Biochemist: Which surface does this nanobody cover on its target, a RIO1 family regulatory kinase/ATPase from Actinomycetes?

The target sequence is: MVGGRPRPLPRADRRRRDPHGVRRTSDGALHVAAPRLARARPDAELLASWWDQVRDAMAVMARLGYAHGDLSPYNVLADDDRLVIIDLPQVVDLVANPLGTELLLRDCRTMAAWFAARGLDTDADELFATLLAQAW

The starting nanobody is: QVQLVESGGGLVQPGGRLRLSCAASGFDFDLFLMQWYRQSPGTERELVAAIYPYLGVTDYGDSVKGRFTISRDNAKTTVYLEMNSLKPEDTATYYCSAKLRGDQYWGRGTQVTVSS

The predicted pose of the binder on its target:
């Protein structure tokens, strides 16, 4: 779960600050401001990797019985080659909430469309069926 | 306590129709994924059809798509399988199943035989 406000790190000349490189806290207390997925310009290889990551993250939530419920490229940070989904406090219980299935379908369509517009062959209905099966 | 009771099986000619029913009790039917499986001697059970609790979302085995229709009636706690254009390859014992994460229950099955 990613919270808080990411900030860009200052640029540092590694030779001036540390002959062997720069290190900082590894506990996640220092965040780098990352662009939103919506504004990113990935090449084809990265785009495909990001699609895999989105599907994997949605699958993790589905296996726990949840959907994001309002997933969009604006709710995803592109931190170098890794995606981070934000706004998780509003997740939807797929089993107990009668609207959950509809919201999961919407999440699938929104994300699949973003990636399809950039050249990937995505199938929102296939993703939806896969994720729904994991929640039951 | 959980009961799934299938009915409607029988002998039918190729090209014929049957409607299977599965009457359910002993659990909160509205929340469960309801499924039909089938098994022929010497094979593993295979998924035939599934119907989720919401939006009428369904899934079908490739060999039955377009010929079989699953439906559910939550008021009667019953799931159905309409089988059309039956083929000898559809001959099997058909089992009703109810699934909710971590729990899966089975009926005793009903025999469907498609033969001239």
């Amino acid at each position: 779960m990613v919270g808080g406000r990411p900030r860009p790190l200052p640029r540092a000349d590694r030779r001036r600050r540390d002959p062997h490189g720069v290190r900082r806290t590894s506990d996640g207390a220092l965040h780098v401001a990352a662009p939103r997925l919506a504004r990113a310009r990935p090449d084809a290889e990265l785009l495909a990797s990001w699609w895999d990551q989105v599907r994997d993250a949605m699958a993790v939530m589905a296996r726990l019985g949840y959907a994001h419920g309002d997933l969009s490229p604006y709710n995803v940070l592109a931190d170098d080659d890794r995606l981070v989904i934000i706004d998780l406090p509003q997740v939807v219980d797929l089993v107990a909430n009668p609207l959950g299935t509809e919201l999961l379908l919407r999440d699938c369509r929104t994300m699949a469309a973003w990636f399809a517009a950039r050249g990937l062959d995505t199938d929102a209905d296939e993703l939806f069926a896969t994720l729904l099966a994991q929640a039951w | 306590q959980v009961q799934l009771v299938e009915s409607g099986g029988g002998l039918v000619q190729p090209g014929g129709r049957l409607r299977l029913s599965c009457a359910a009790s002993g659990f909160d039917f509205d929340l469960f994924l309801m499924q039909w499986y089938r098994q022929s001697p010497g094979t593993e059970r295979e998924l035939v059809a599934a119907i989720y609790p919401y939006l009428g979302v369904t899934d079908y085995g490739d060999s039955v798509k377009g010929r079989f229709t699953i439906s559910r009636d939550n008021a009667k706690t019953t799931v159905y399988l309409e089988m059309n254009s039956l083929k000898p390859e559809d001959t099997a014992t058909y089992y009703c199943s109810a699934k909710l994460r971590g729990d899966q229950y089975w009926g005793r099955g009903t025999q469907v035989t498609v033969s001239s």

Structural biologist: It covers the last helix, the terminal tryptophan W136, and a neighbouring loop and helix running from V95 to E102. The nanobody's CDR1 meets W136, CDR2 spreads across both helices, and CDR3 reaches target V95 and R63. Numbering runs sequentially along each chain, not by an antibody scheme. Every structure and binding effect we discuss is computed, not measured.

Biochemist: What does L33->W do in the nanobody's CDR1?

Structural biologist: Predicted affinity falls sharply. L33 rests against target W136, and with tryptophan there the model cannot place the nanobody reliably. A second bulky ring probably has too little room.

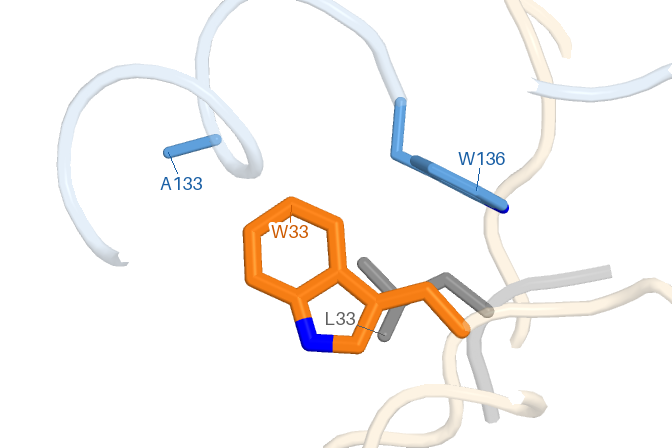
L33->W beside target A133 and W136, with the old side chain gray, the new one orange and target residues blue. Only one of the repeated predictions is pictured each time, with dashes for its possible hydrogen bonds; only those that persist from model to model count as bonds in the text.

Biochemist: And Y52->F, in CDR2?

Structural biologist: That is predicted to be very harmful. Both rings lie against target L132, A133 and W136, so the contacts don't explain why removing the hydroxyl costs so much.

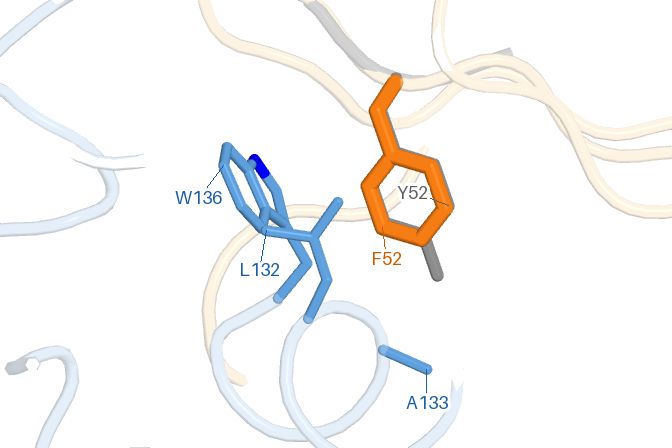
Y52->F with target L132, A133 and W136.

Biochemist: What about D28->T, in CDR1?

Structural biologist: Computed binding goes up, and this mutant becomes the working design, on which further mutations are made and judged. A negative charge disappears, but neither residue keeps contact with the target, so the cause is unclear.

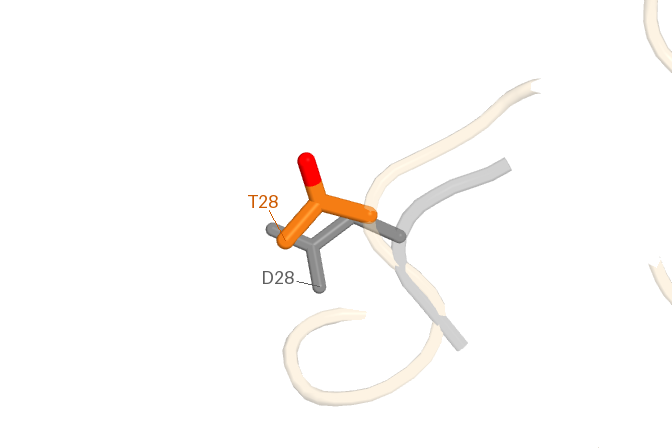
D28->T, with no target residue near enough to draw.

Biochemist: How does L55->Q fare in CDR2?

Structural biologist: It is less likely to bind, by the model. Leucine sits against target T101, whereas glutamine leans on E102 and hydrogen-bonds to the P98 backbone. Nanobody Y52 gains a hydrogen bond to the backbone of target A133, but nanobody Y54 loses its packing against W136. The new bonds may not repay the lost packing and the cost of taking an amide out of water.

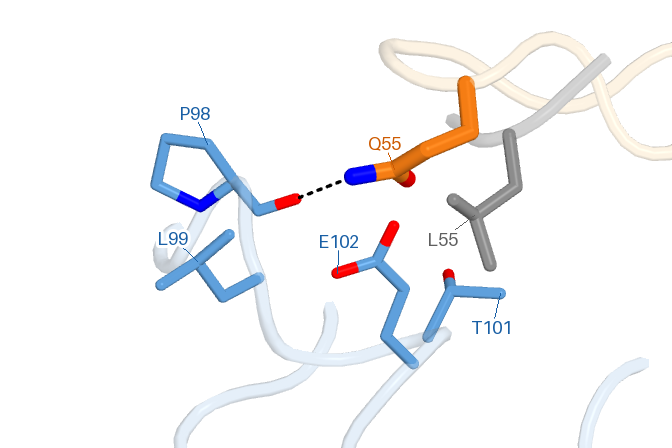
L55->Q with target P98, L99, T101 and E102.

Biochemist: What happens with L100->N, in CDR3?

Structural biologist: Computed binding goes down steeply. Leucine makes a hydrophobic contact with target V95, and the mutant has no dependable bound arrangement. Asparagine is presumably too short and polar for that partner.

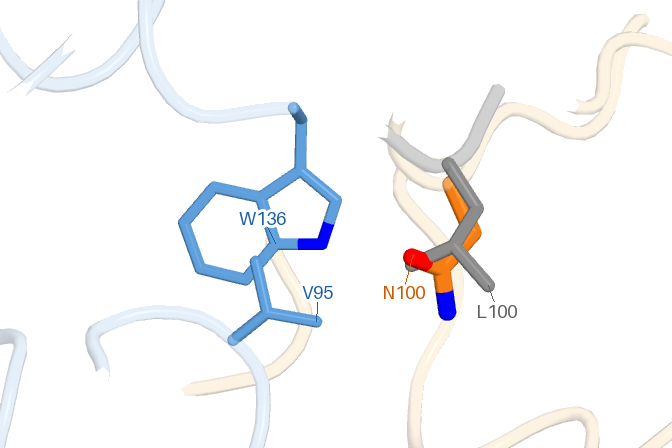
L100->N with target V95 and W136.

Biochemist: And F32->Y, in CDR1?

Structural biologist: Predicted affinity falls. Either ring only grazes target W136, leaving no evident structural reason.

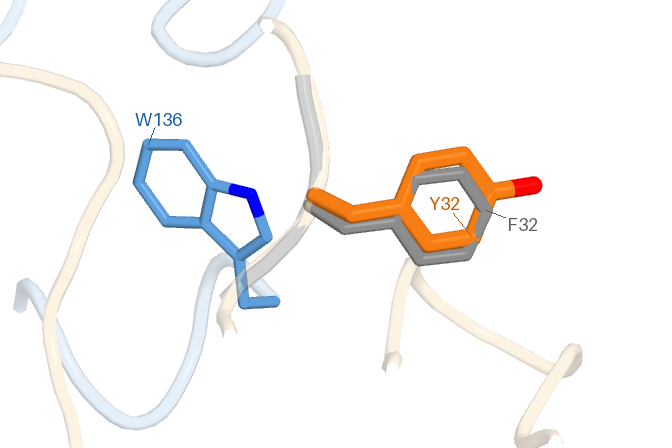
F32->Y near target W136.

Biochemist: What comes of V57->H, in CDR2?

Structural biologist: It is predicted to be helpful, and joins T28 in the working design. Like valine, histidine lies against target F128 and L132. Its flat ring may fit that helix face better, although the partners are unchanged.

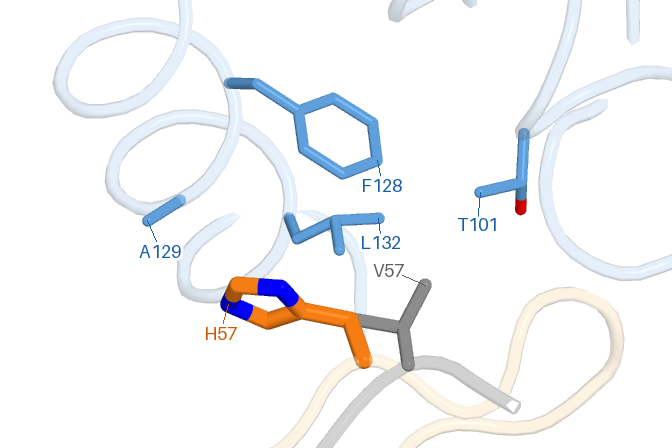
V57->H with target T101, F128, A129 and L132.

Biochemist: How about G102->E, in CDR3?

Structural biologist: By the model, this mutant is far less likely to bind. Glycine just brushes target W136, and with glutamate the complex becomes uncertain. Adding a charged side chain could disturb the loop in this particular sequence, but that is conjecture.

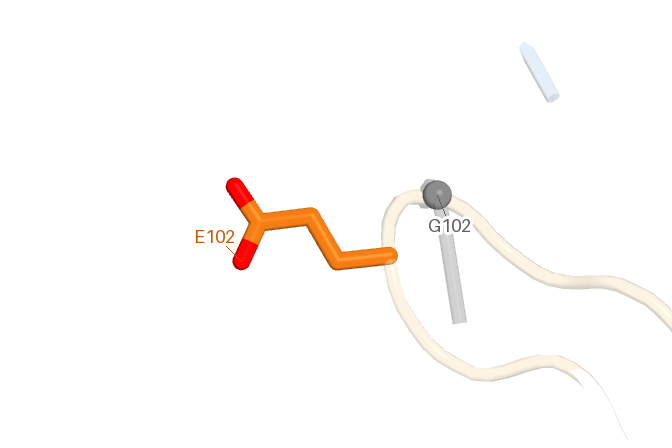
G102->E overlaid on the working design's pose, with no target residue close enough to show.

Biochemist: And its neighbour, D103->T?

Structural biologist: It is predicted to be harmless, with no clear gain, so D103 stays. Neither side chain engages the target consistently.

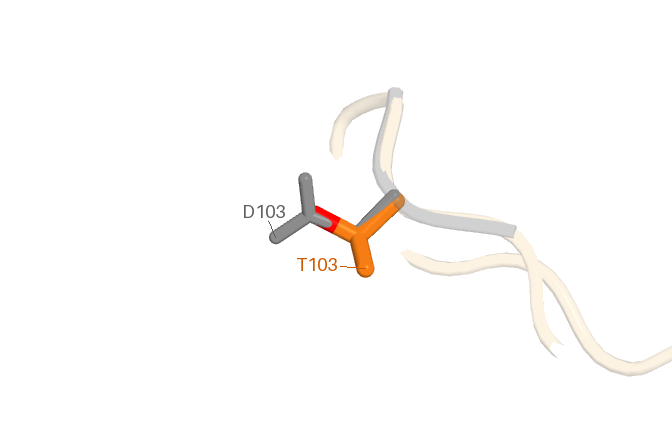
D103->T, with no target residue within drawing range.

Biochemist: What does D30->S + F32->Y + L55->I + G102->E do?

Structural biologist: Predicted affinity rises, and all four enter the working design. Position 30 still has no lasting contact, Y32 skims target W136 as phenylalanine does, and I55 takes over leucine's contact with target T101. E102 gives up glycine's faint touch on W136. Elsewhere, nanobody K99 trades packing against W136 for a hydrogen bond to its backbone, while nanobody R101 loses a salt bridge to target D93 and contact with V95.

No single mutation can take the credit. Since F32->Y and G102->E each lower computed binding alone, their effects appear to depend on the surrounding sequence.

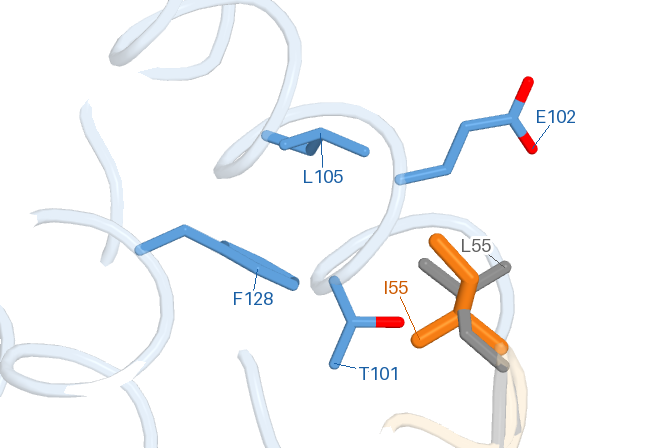
L55->I from the combined mutant, with target T101, E102, L105 and F128.

Biochemist: What about L31->H + L33->Y + Y52->V + R101->Y?

Structural biologist: Computed binding goes down a long way. In the working design, the L31 backbone hydrogen-bonds to target W136 and L33 presses on that same residue. Y52 covers target L132, A133 and W136 and bonds to the A133 backbone, while R101 lightly touches L64, G65, A135 and W136. The mutant has no convincing placement. Reshaping so much around W136 is a plausible cause, but the four effects cannot be separated.

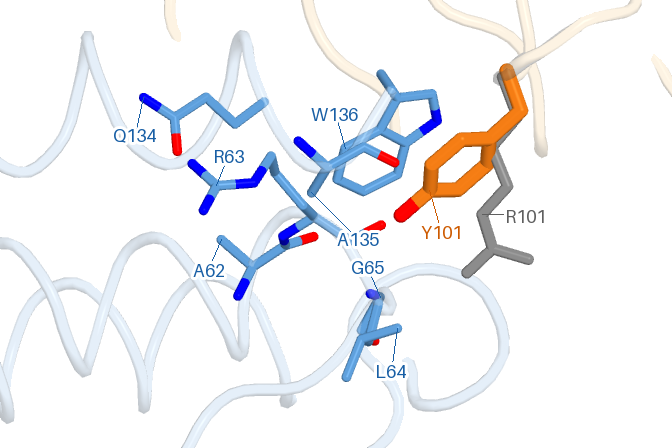
R101->Y from the combined mutant, overlaid on the working design's pose near target L64, G65, A135 and W136.

Biochemist: And P53->N, in CDR2?

Structural biologist: The mutation is predicted to be strongly harmful. Proline sits against target W136, and with asparagine the model settles on no trustworthy complex. Proline offers both a nonpolar ring and a constrained backbone, and either could matter here.

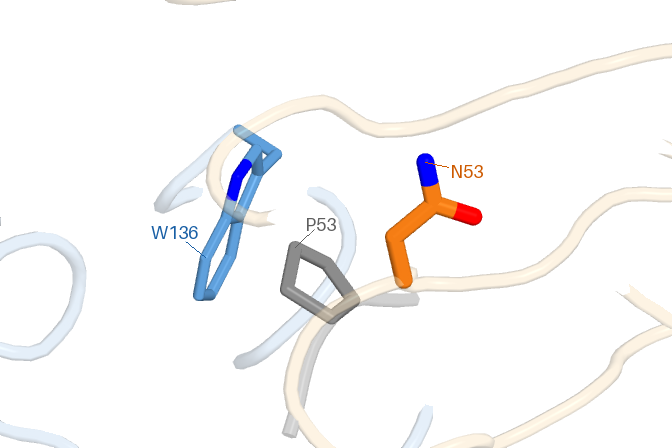
P53->N overlaid on the working design's pose, beside target W136.

Biochemist: How does H57->F compare?

Structural biologist: Predicted affinity falls. Phenylalanine keeps target F128 and L132 and adds A129, and nanobody I55 picks up target E102 and F128, but Y52 no longer packs against A133. The larger ring may shift CDR2 on the helix, so extra contacts need not mean a better fit.

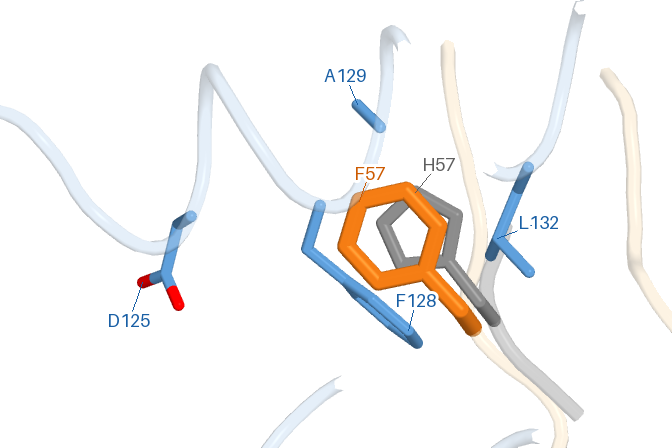
H57->F with target D125, F128, A129 and L132.

Biochemist: What is the effect of K99->Y, in CDR3?

Structural biologist: The model makes it much less likely to bind. Lysine hydrogen-bonds to the backbone of target W136, whereas the mutant cannot be positioned with confidence. W136 ends the chain shown, and a flexible, positive side chain probably suits that terminus better than a bulky ring.

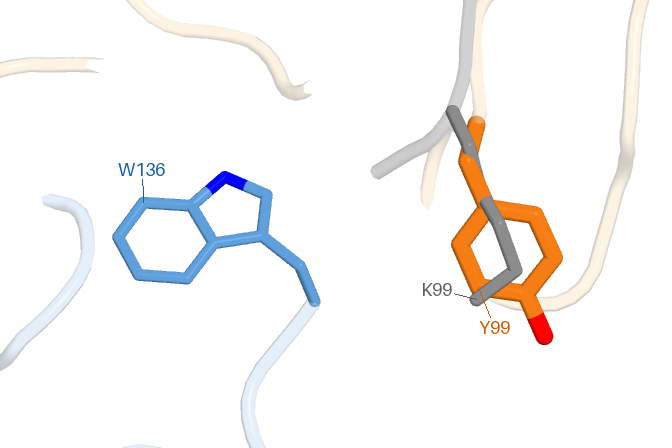
K99->Y overlaid on the working design's pose, near target W136.

Biochemist: And Y52->W + I55->L + H57->W + R101->F?

Structural biologist: Predicted affinity falls heavily. Beforehand, Y52 and H57 cover the target's last helix, I55 meets T101, and R101 skirts the patch around G65 and A135. Afterwards, no reliable interface emerges. Two tryptophans might crowd that helix, though no mutation can be blamed individually.

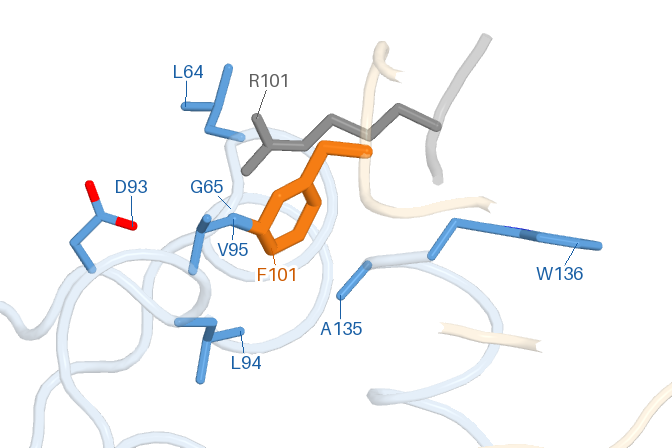
R101->F from the combined mutant, with target residues including L64, G65, D93, V95 and W136.

Biochemist: What does Y52->P give?

Structural biologist: A large drop in computed binding. Tyrosine spans target L132, A133 and W136 and bonds to the A133 backbone, while the proline mutant's binding mode is unresolved. Proline lacks the reach and the hydroxyl, and may also bend CDR2.

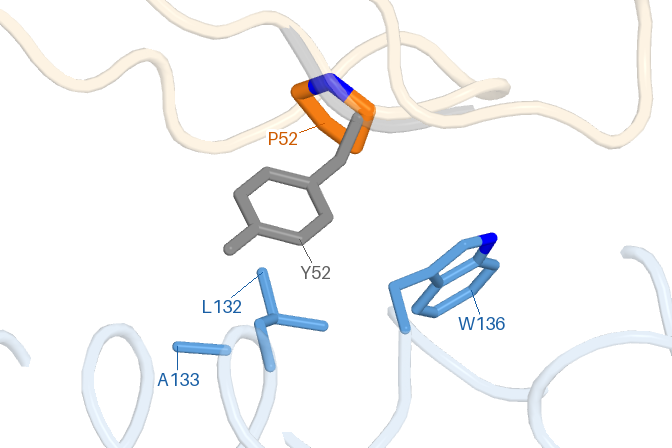
Y52->P overlaid on the working design's pose, with target L132, A133 and W136.

Biochemist: And Y52->F, on the present working design?

Structural biologist: It is predicted to be harmful here too. Phenylalanine retains target L132, A133 and W136, and nanobody I55 gains F128, but the hydrogen bond to A133 disappears. That suggests a role for the hydroxyl, yet cannot be the whole explanation, because the starting design prefers tyrosine without showing that bond.

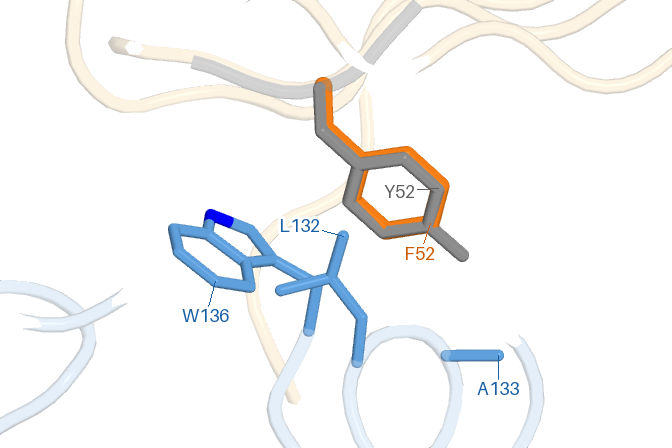
Y52->F in the working design, with target L132, A133 and W136.

Biochemist: Which design comes out best overall?

Structural biologist: The one carrying D28->T + D30->S + F32->Y + L55->I + V57->H + G102->E. Its predicted binding is far better than the starting nanobody's, and its interface is modelled with confidence.

Its sequence is: QVQLVESGGGLVQPGGRLRLSCAASGFTFSLYLMQWYRQSPGTERELVAAIYPYIGHTDYGDSVKGRFTISRDNAKTTVYLEMNSLKPEDTATYYCSAKLREDQYWGRGTQVTVSS

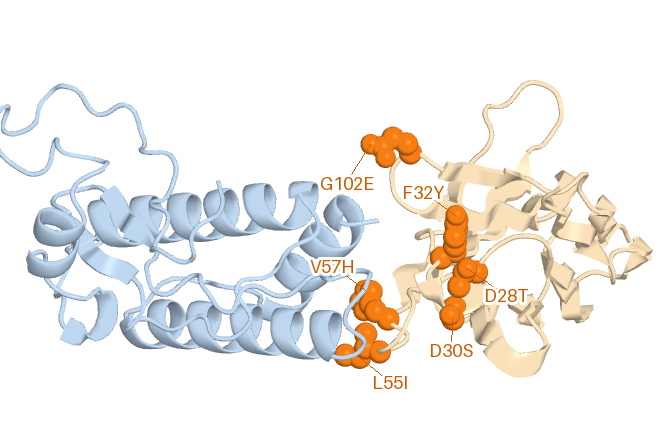
The whole complex, with the target pale blue, the nanobody pale orange and side chains that differ from the start as orange spheres.

Biochemist: So what does this target want from a binder?

Structural biologist: The predictions favor a close enclosure of target W136. Nanobody L33, Y52, P53 and L100 supply nonpolar surfaces around it, while K99 and the L31 backbone supply hydrogen bonds. Target V95 is held by L100 and by Y54, which bonds to its backbone and also touches P98, though no mutant tests Y54.

Along the helices, they favor tyrosine at nanobody position 52, a branched hydrophobic residue at 55 against target T101, and histidine over valine or phenylalanine at 57 against F128 and L132.

They disfavor large rings at 33 and 99, polar amides at 53, 55 and 100, and removing the Y52 hydroxyl. At the margins, T28 is favored without an evident contact, while the nanobody's Y32 and E102 are supported only in combination with S30 and I55.